# Mutating a minibinder against a Ligilactobacillus DUF1827 protein

Target, a DUF1827 family protein from an unclassified Ligilactobacillus (possibly one domain of it): MHLVDVTNSYADQIHRELVTTPLRFIQVYTLGNSLVTHRRGATEDTVAITNRHRPVTPAELAYIREHLFAPTQSPVMARKGATITLTAERCA

Starting binder, 94 residues: SKMDKLSKLLSEDYSEYSKEEREAAIQELKKLVDEIGFSEKTKKKIIEMFKKNGSFQDLLYDISETKSEEERRKKISKFIKLRNLIVQDYNKNQ

Predicted complex (target, then binder):
Amino acid sequence: MHLVDVTNSYADQIHRELVTTPLRFIQVYTLGNSLVTHRRGATEDTVAITNRHRPVTPAELAYIREHLFAPTQSPVMARKGATITLTAERCA
Amino acid sequence: SKMDKLSKLLSEDYSEYSKEEREAAIQELKKLVDEIGFSEKTKKKIIEMFKKNGSFQDLLYDISETKSEEERRKKISKFIKLRNLIVQDYNKNQ
Repeated sequence: MHLVDVTNSYADQIHRELVTTPLRFIQVYTLGNSLVTHRRGATEDTVAITNRHRPVTPAELAYIREHLFAPTQSPVMARKGATITLTAERCA
Repeated sequence: SKMDKLSKLLSEDYSEYSKEEREAAIQELKKLVDEIGFSEKTKKKIIEMFKKNGSFQDLLYDISETKSEEERRKKISKFIKLRNLIVQDYNKNQ
């Protein structure tokens, strides 16, 4: 099964430190063997997923849409190299 | 905002950029960090990280593939220290 816990020990360490520091910059997760970053800008949410060993899968993209975006958001997908970004207007 | 532009520039995947494209990104980065008004220490660290590792996306990907726990923790610490430095200097200039 391709949906994997994004709170693995590596991402948990980085995530915990980011949560305890005031920040408008970047959150870091893993989803299986893919790197996931979430950037909250003033007006947009951007999620980037990178895998340099194989293409990002539809299951990984579906997971991101379900868990990192609100149902009312309509992220626009763009590819750059091994990275796919999903960008949507920020939900409050 | 200028911080949103910086965050975007530092979050891109540059692994497939040409030498010319990377140099253009470096010049854009230099201009932007000057416009934000970061300290000289912070500007140097941002630019050095970018030249050595690429963006934060590239650096974080390298961290995710680092198998040695000791090496991985050192890279994570450097990332967190730089990110905190950026946030601190940005908050001082607002």

The site covers a target helix around Ile14 and Leu18, the loop after it, and a set of strands with their connecting turns. The binder meets it mainly through helices 1, 4 and 5 and the loop following helix 1. All structures here are predicted, and every binding outcome is computed from them rather than measured.

Each variant is made from the parent, the best design so far. Mutated residues belong to the binder, and the residues they touch belong to the target.

## Helix 1 and the adjoining loop

L10I changes a helix 1 leucine that has no steady target contact. Variant and parent are predicted to bind about the same. Isoleucine makes no lasting contact either, which may be why the swap matters little.

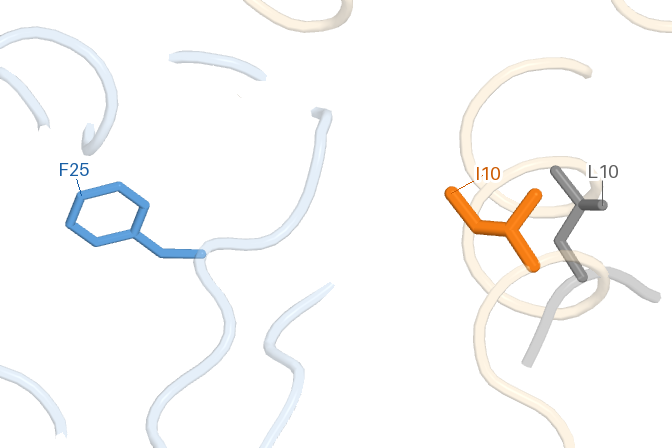
L10I near target Phe25, with the old side chain gray, the new one orange and target residues blue. Here and below, any dashes link polar atoms that lie close in one sampled model; the description keeps to bonds found in a majority of the models.

E12D/E16L/N84I alters two loop glutamates and a helix 5 asparagine. Glu12 has no regular partner, Glu16 lies against Gly81, and Asn84 grazes Thr21. For predicted binding, the combination is highly detrimental. The variant cannot be placed reliably on the target, and no single mutation can be blamed.

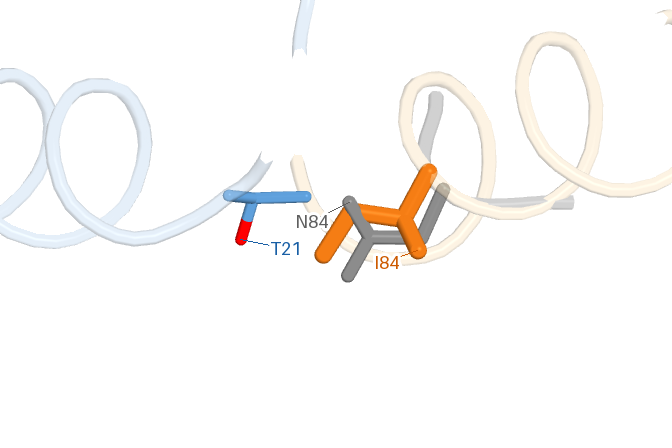
N84I beside target Thr21, overlaid on the parent's pose.

D4G removes a helix 1 aspartate that rests against Gly41 and Ala42 and hydrogen-bonds to the Ala42 backbone. The variant is expected to bind far less strongly. No dependable pose emerges. Glycine offers the target's turn no side chain, and its flexibility may also loosen the helix.

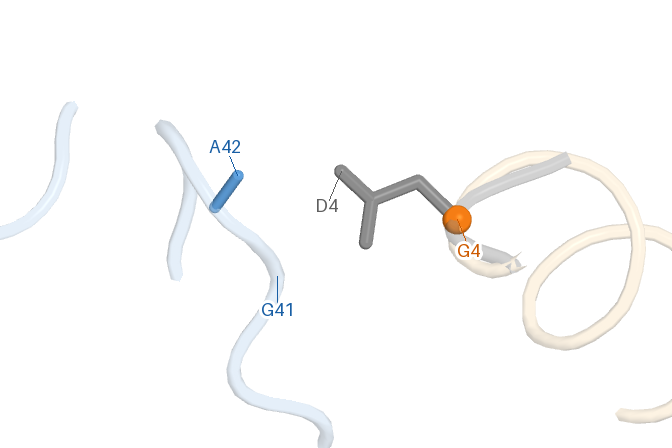
D4G with target Gly41 and Ala42, overlaid on the parent's pose.

D13H/E16R/Y61H spans the loop and helix 4. Asp13 forms a salt bridge with Arg52 and a hydrogen bond with Thr83, while Glu16 touches Gly81. Tyr61 lies across Leu35, Thr50, Asn51 and Arg52, bonding to the Arg52 backbone. This variant loses much of its predicted affinity. Its placement is uncertain, plausibly because two partners of target Arg52 change at once.

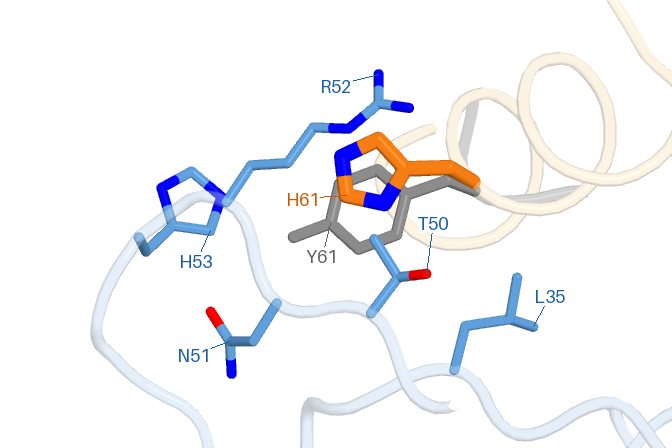
Y61H among target Leu35, Thr50 and Arg52, overlaid on the parent's pose.

## Helix 5 and the target's helix

I80Y/R83H/V87Y changes one face of helix 5. Ile80 touches Glu17, and Val87 touches Leu23. Arg83 contacts Leu18, Thr21 and Leu23 and bonds to the Leu18 backbone. Against the parent, the variant is predicted to bind tighter, and it becomes the new parent.

Tyr80 nestles among Tyr10, Ala11, Ile14, Leu18 and Leu23, hydrogen-bonding to the backbone of Thr7 and Ala11. His83 keeps the Leu23 contact, and Tyr87 reaches Phe25. Aromatic rings probably cover this hydrophobic surface more fully, though the credit belongs to the three mutations together.

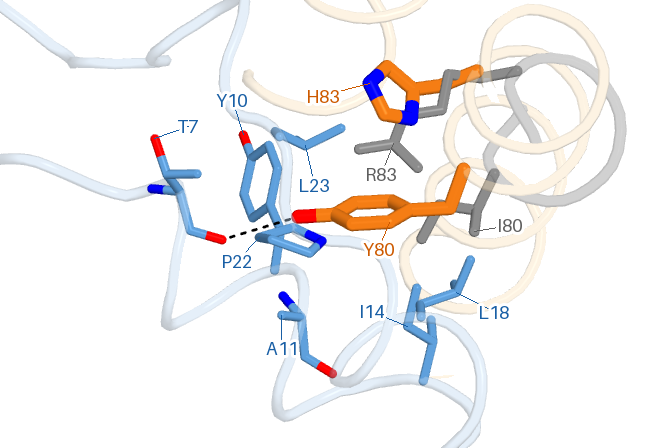
I80Y and R83H with target Tyr10, Ala11, Ile14, Leu18 and Leu23.

R72L replaces a helix 5 arginine that hydrogen-bonds to Gln13. Its modelled effect on binding is severely detrimental. The prediction settles on no trustworthy complex. Leucine cannot supply that bond, although one lost contact hardly explains so large a drop.

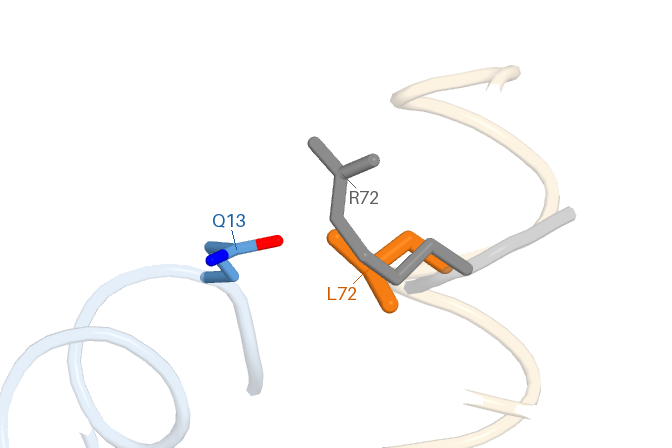
R72L beside target Gln13, overlaid on the parent's pose.

I76V shortens a side chain touching Tyr10, Gln13 and Ile14. The variant is expected to bind about as strongly, so the parent stays. Valine gives up Gln13 but retains Tyr10 and Ile14, suggesting that a smaller hydrophobic group suffices.

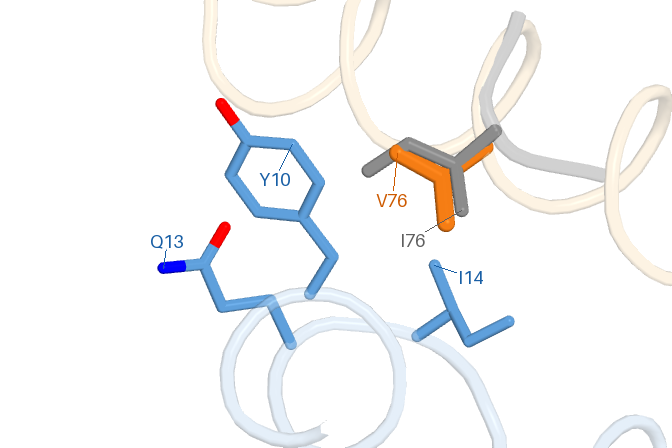
I76V with target Tyr10, Gln13 and Ile14.

Y80T removes the ring lying between the target's helix and Leu23, along with its backbone hydrogen bonds. The variant loses predicted affinity. Threonine reaches only Leu18 and is probably too short to fill the space. This single mutation supports a role for Tyr80 in its own right.

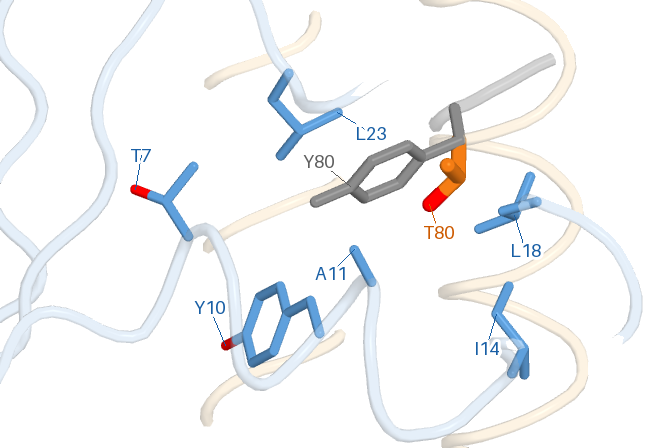
Y80T with target Tyr10, Ala11, Ile14, Leu18 and Leu23.

## The loop, helix 4 and their surroundings

D13I replaces the loop aspartate paired with Arg52 and Thr83. Compared with the parent, the variant is predicted to bind more weakly. Isoleucine finds no stable partner and the binder shifts, losing the bond from its Asp4 to target Ala42 and the salt bridge from its Glu12 to target Lys80. The aspartate's polar contacts seem to help hold this side in place.

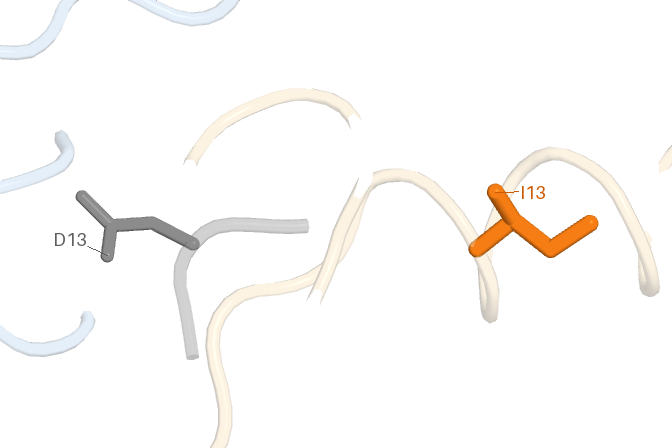
D13I with the parent overlaid on the new pose and no target residue close enough to draw.

I63L alters a helix 4 residue resting against Tyr10. For modelled binding, the mutation is detrimental. Leucine still touches Tyr10, so the contacts do not account for the loss. The different branching may fit less well.

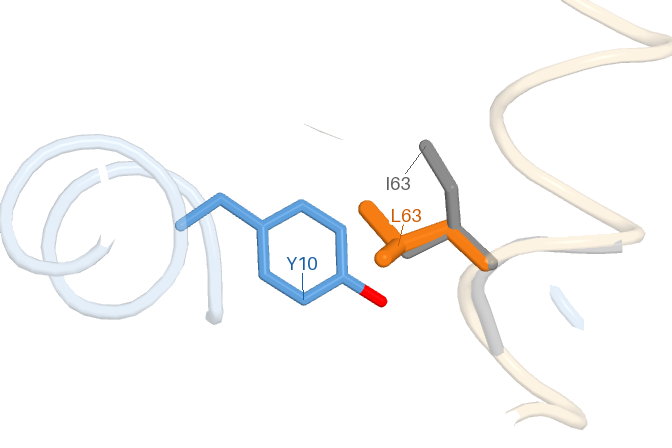
I63L beside target Tyr10.

Y61R exchanges the ring that spans Leu35 and Thr50 to Arg52 for a positive side chain. The variant is expected to bind much less strongly. No convincing arrangement is found. Arginine probably lacks the broad packing surface of tyrosine, and it would bring like charge close to target Arg52.

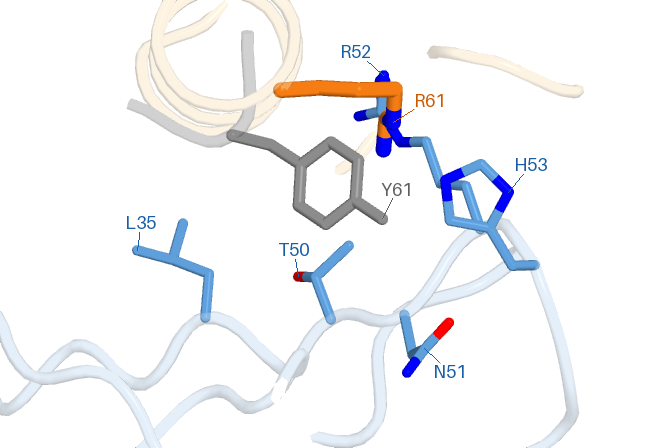
Y61R among target Leu35, Thr50 and Arg52, overlaid on the parent's pose.

E12K/R73Q/Y87F involves the loop and helix 5. In this parent, Glu12 forms a salt bridge with Lys80, Arg73 touches Gln13, and Tyr87 touches Phe25. The variant suffers a large loss of predicted affinity. Its position on the target is unresolved. Charge reversal opposite target Lys80 is one possible cause, but the other mutations may contribute.

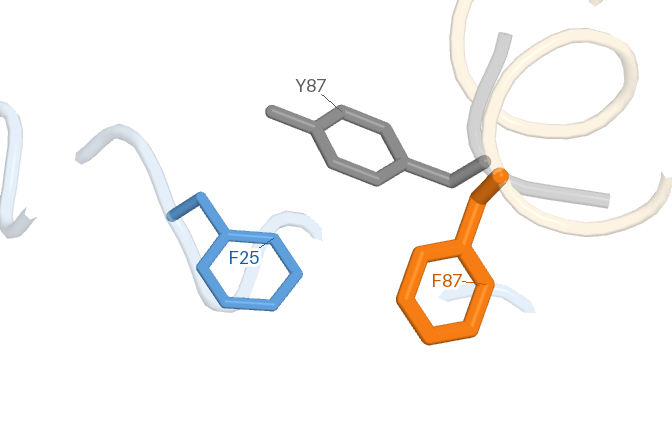
Y87F beside target Phe25, overlaid on the parent's pose.

Q57R replaces a helix 4 glutamine that hydrogen-bonds to Thr37 and Thr50. Relative to the parent, predicted binding is far weaker. The model gives no credible docking. Glutamine's neutral amide can both donate and accept hydrogen bonds, whereas arginine only donates and may be too long to sit against these strands.

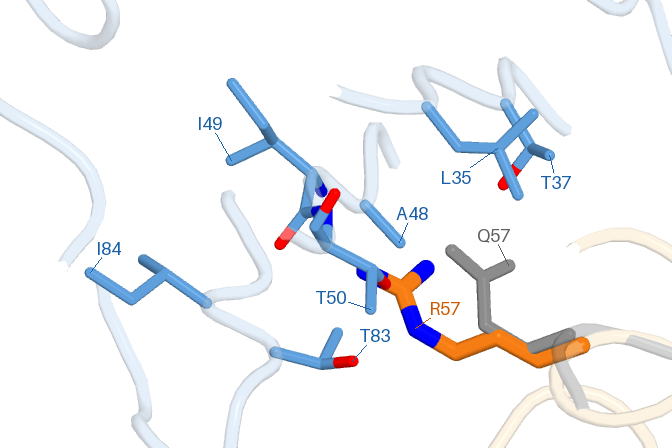
Q57R with target Leu35, Thr37, Ala48 and Thr50, overlaid on the parent's pose.

S64H enlarges a helix 4 serine that only brushes Tyr10 and Leu35. For predicted binding, the mutation is beneficial, and it is carried forward. Histidine contacts Asn33 and Leu35 and hydrogen-bonds to the Asn33 backbone. Its polar ring apparently bridges a gap that serine leaves open.

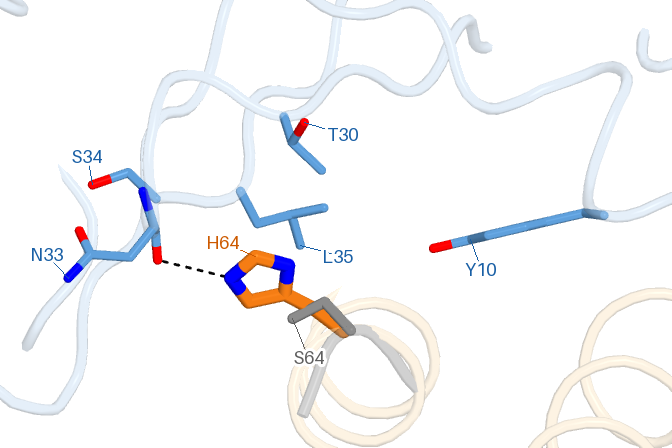
S64H with target Tyr10, Asn33 and Leu35.

## Along helices 4 and 5

S77L changes a helix 5 serine just within reach of Ile14 and Leu18. The variant is expected to bind about as strongly, and it is not kept. Leucine settles against Leu18, but binder Arg73 and Lys81 lose their contacts with target Ile14 and Leu18, respectively. The gain and losses may cancel.

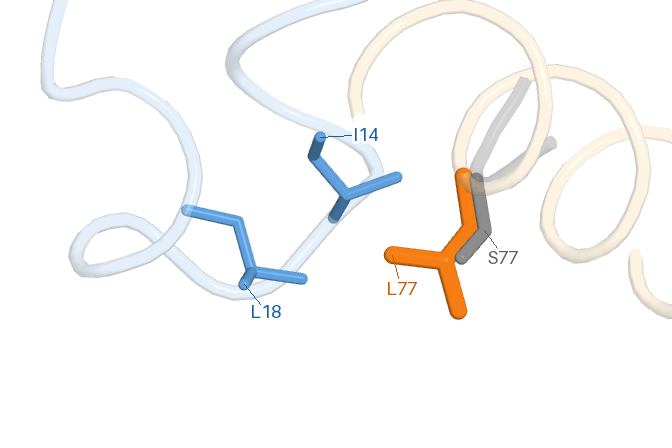
S77L with target Ile14 and Leu18.

H64T/R72T/N84V introduces three small, branched residues. His64 touches Leu35 and bonds to the Asn33 backbone, Arg72 now only skims Tyr10 and Gln13, and Asn84 bonds to the Leu18 backbone. The variant's computed affinity falls sharply. No well-defined complex results. Lost hydrogen bonds or poorer helix formation could be responsible, and the mutations cannot be separated.

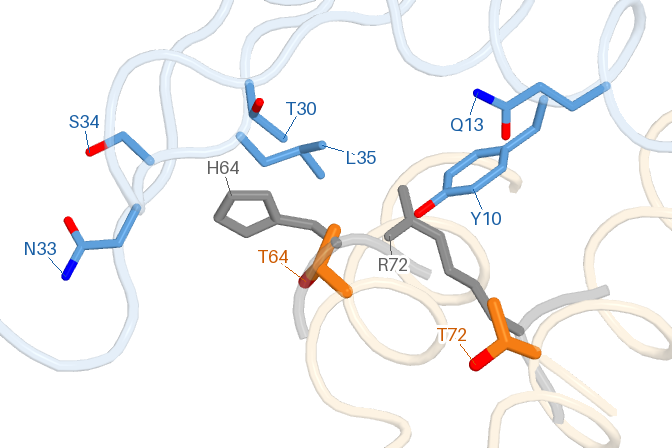
H64T and R72T with target Tyr10, Gln13, Asn33 and Leu35, overlaid on the parent's pose.

F79L trims a helix 5 ring that touches Leu23. The variant is predicted to bind tighter than the parent and replaces it. Leucine keeps the same partner, so local contacts do not explain the gain.

Farther away, binder Asp4 and Lys8 gain salt bridges to target Arg39 and Glu44, and binder Ser15 bonds to target Arg52, while binder Asp58 loses its bridge to that arginine. The smaller side chain may let the whole binder seat slightly differently.

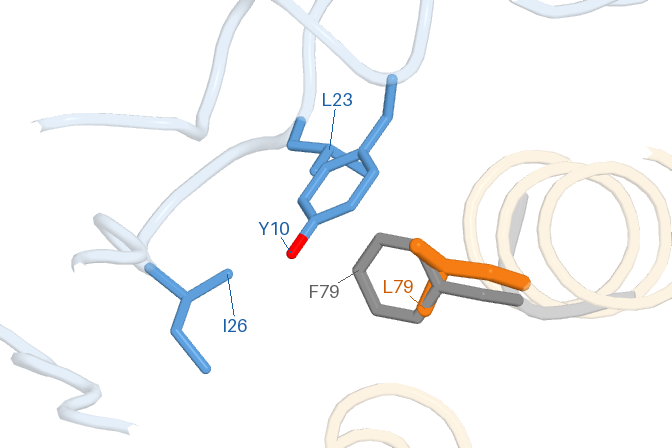
F79L with target Tyr10, Leu23 and Ile26.

H64I/Y80T/Y87V removes three rings. His64 engages Asn33 and Leu35, Tyr80 contacts Tyr10, Ala11, Ile14, Val19 and Leu23, and Tyr87 lies against Arg24 and Phe25. For modelled binding, the set is strongly detrimental.

Ile64 touches Thr30 and Leu35 without the Asn33 bond, while Thr80 and Val87 scarcely reach the target. The binder shifts and loses its salt bridges to target Arg39 and Glu44. Y80T probably contributes, given its earlier result alone.

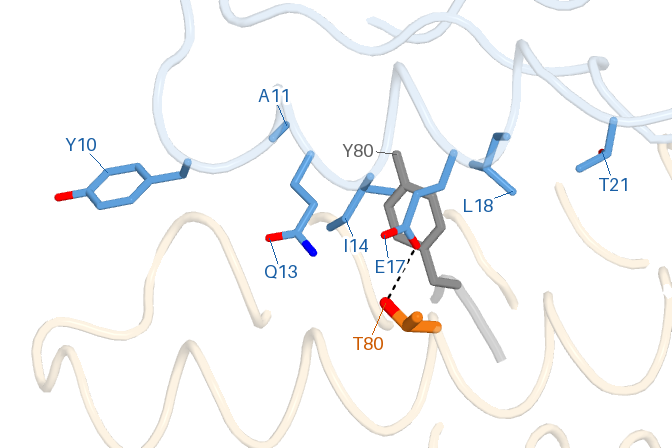
Y80T with target Tyr10, Ala11, Gln13, Ile14 and Leu18.

## Helix 1 and the target's Gly41 turn

D4N neutralizes the aspartate that forms a salt bridge with Arg39, touches Gly41 and Ala42, and bonds to the Ala42 backbone. The variant is expected to bind about as strongly, and the parent is retained. Asparagine makes only glancing contact with those residues. The charge and bonds therefore seem dispensable, so the earlier glycine result may reflect lost bulk or helix stability.

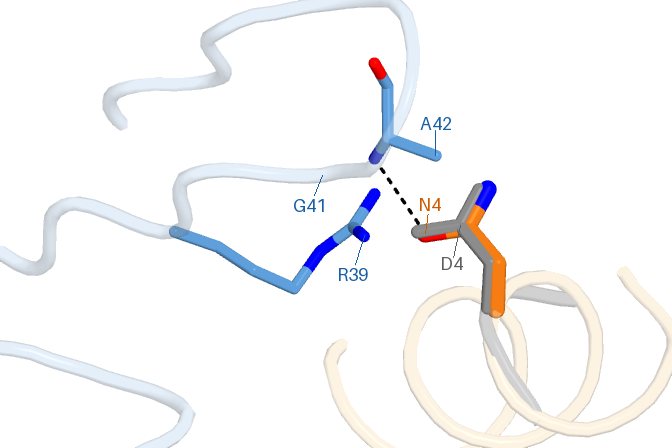
D4N with target Arg39, Gly41 and Ala42.

## The whole interface

The best design overall carries S64H/F79L/I80Y/R83H/V87Y. It has a confidently modelled interface and is predicted to bind far better than the starting binder.

Final binder: SKMDKLSKLLSEDYSEYSKEEREAAIQELKKLVDEIGFSEKTKKKIIEMFKKNGSFQDLLYDIHETKSEEERRKKISKLYKLHNLIYQDYNKNQ

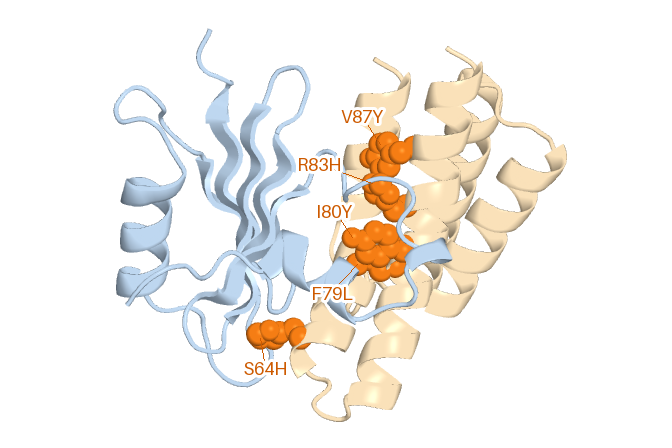
The final complex, with the target pale blue, the binder pale orange and side chains that differ from the start as orange spheres.

On helix 5, the predictions favor a large aromatic residue, Tyr80, against the target's hydrophobic patch around Tyr10, Ile14 and Leu23. Nearby, they prefer leucine to phenylalanine at binder position 79, accept isoleucine or valine at 76, and favor arginine over leucine at 72. Binder His83 and Tyr87 cover target Leu23 to Phe25, though neither is tested alone.

On helix 4, they favor Gln57 between target Thr37 and Thr50, Tyr61 across target Leu35 and Arg52, Ile63 against target Tyr10, and His64 reaching the target's Asn33 backbone. In the binder's loop, acidic Asp13 suits target Arg52 and Thr83, while position 4 on helix 1 accepts aspartate or asparagine.

The changes they disfavor include glycine at binder position 4, isoleucine at 13, arginine at 57 or 61, leucine at 63, and shrinking Tyr80 to threonine.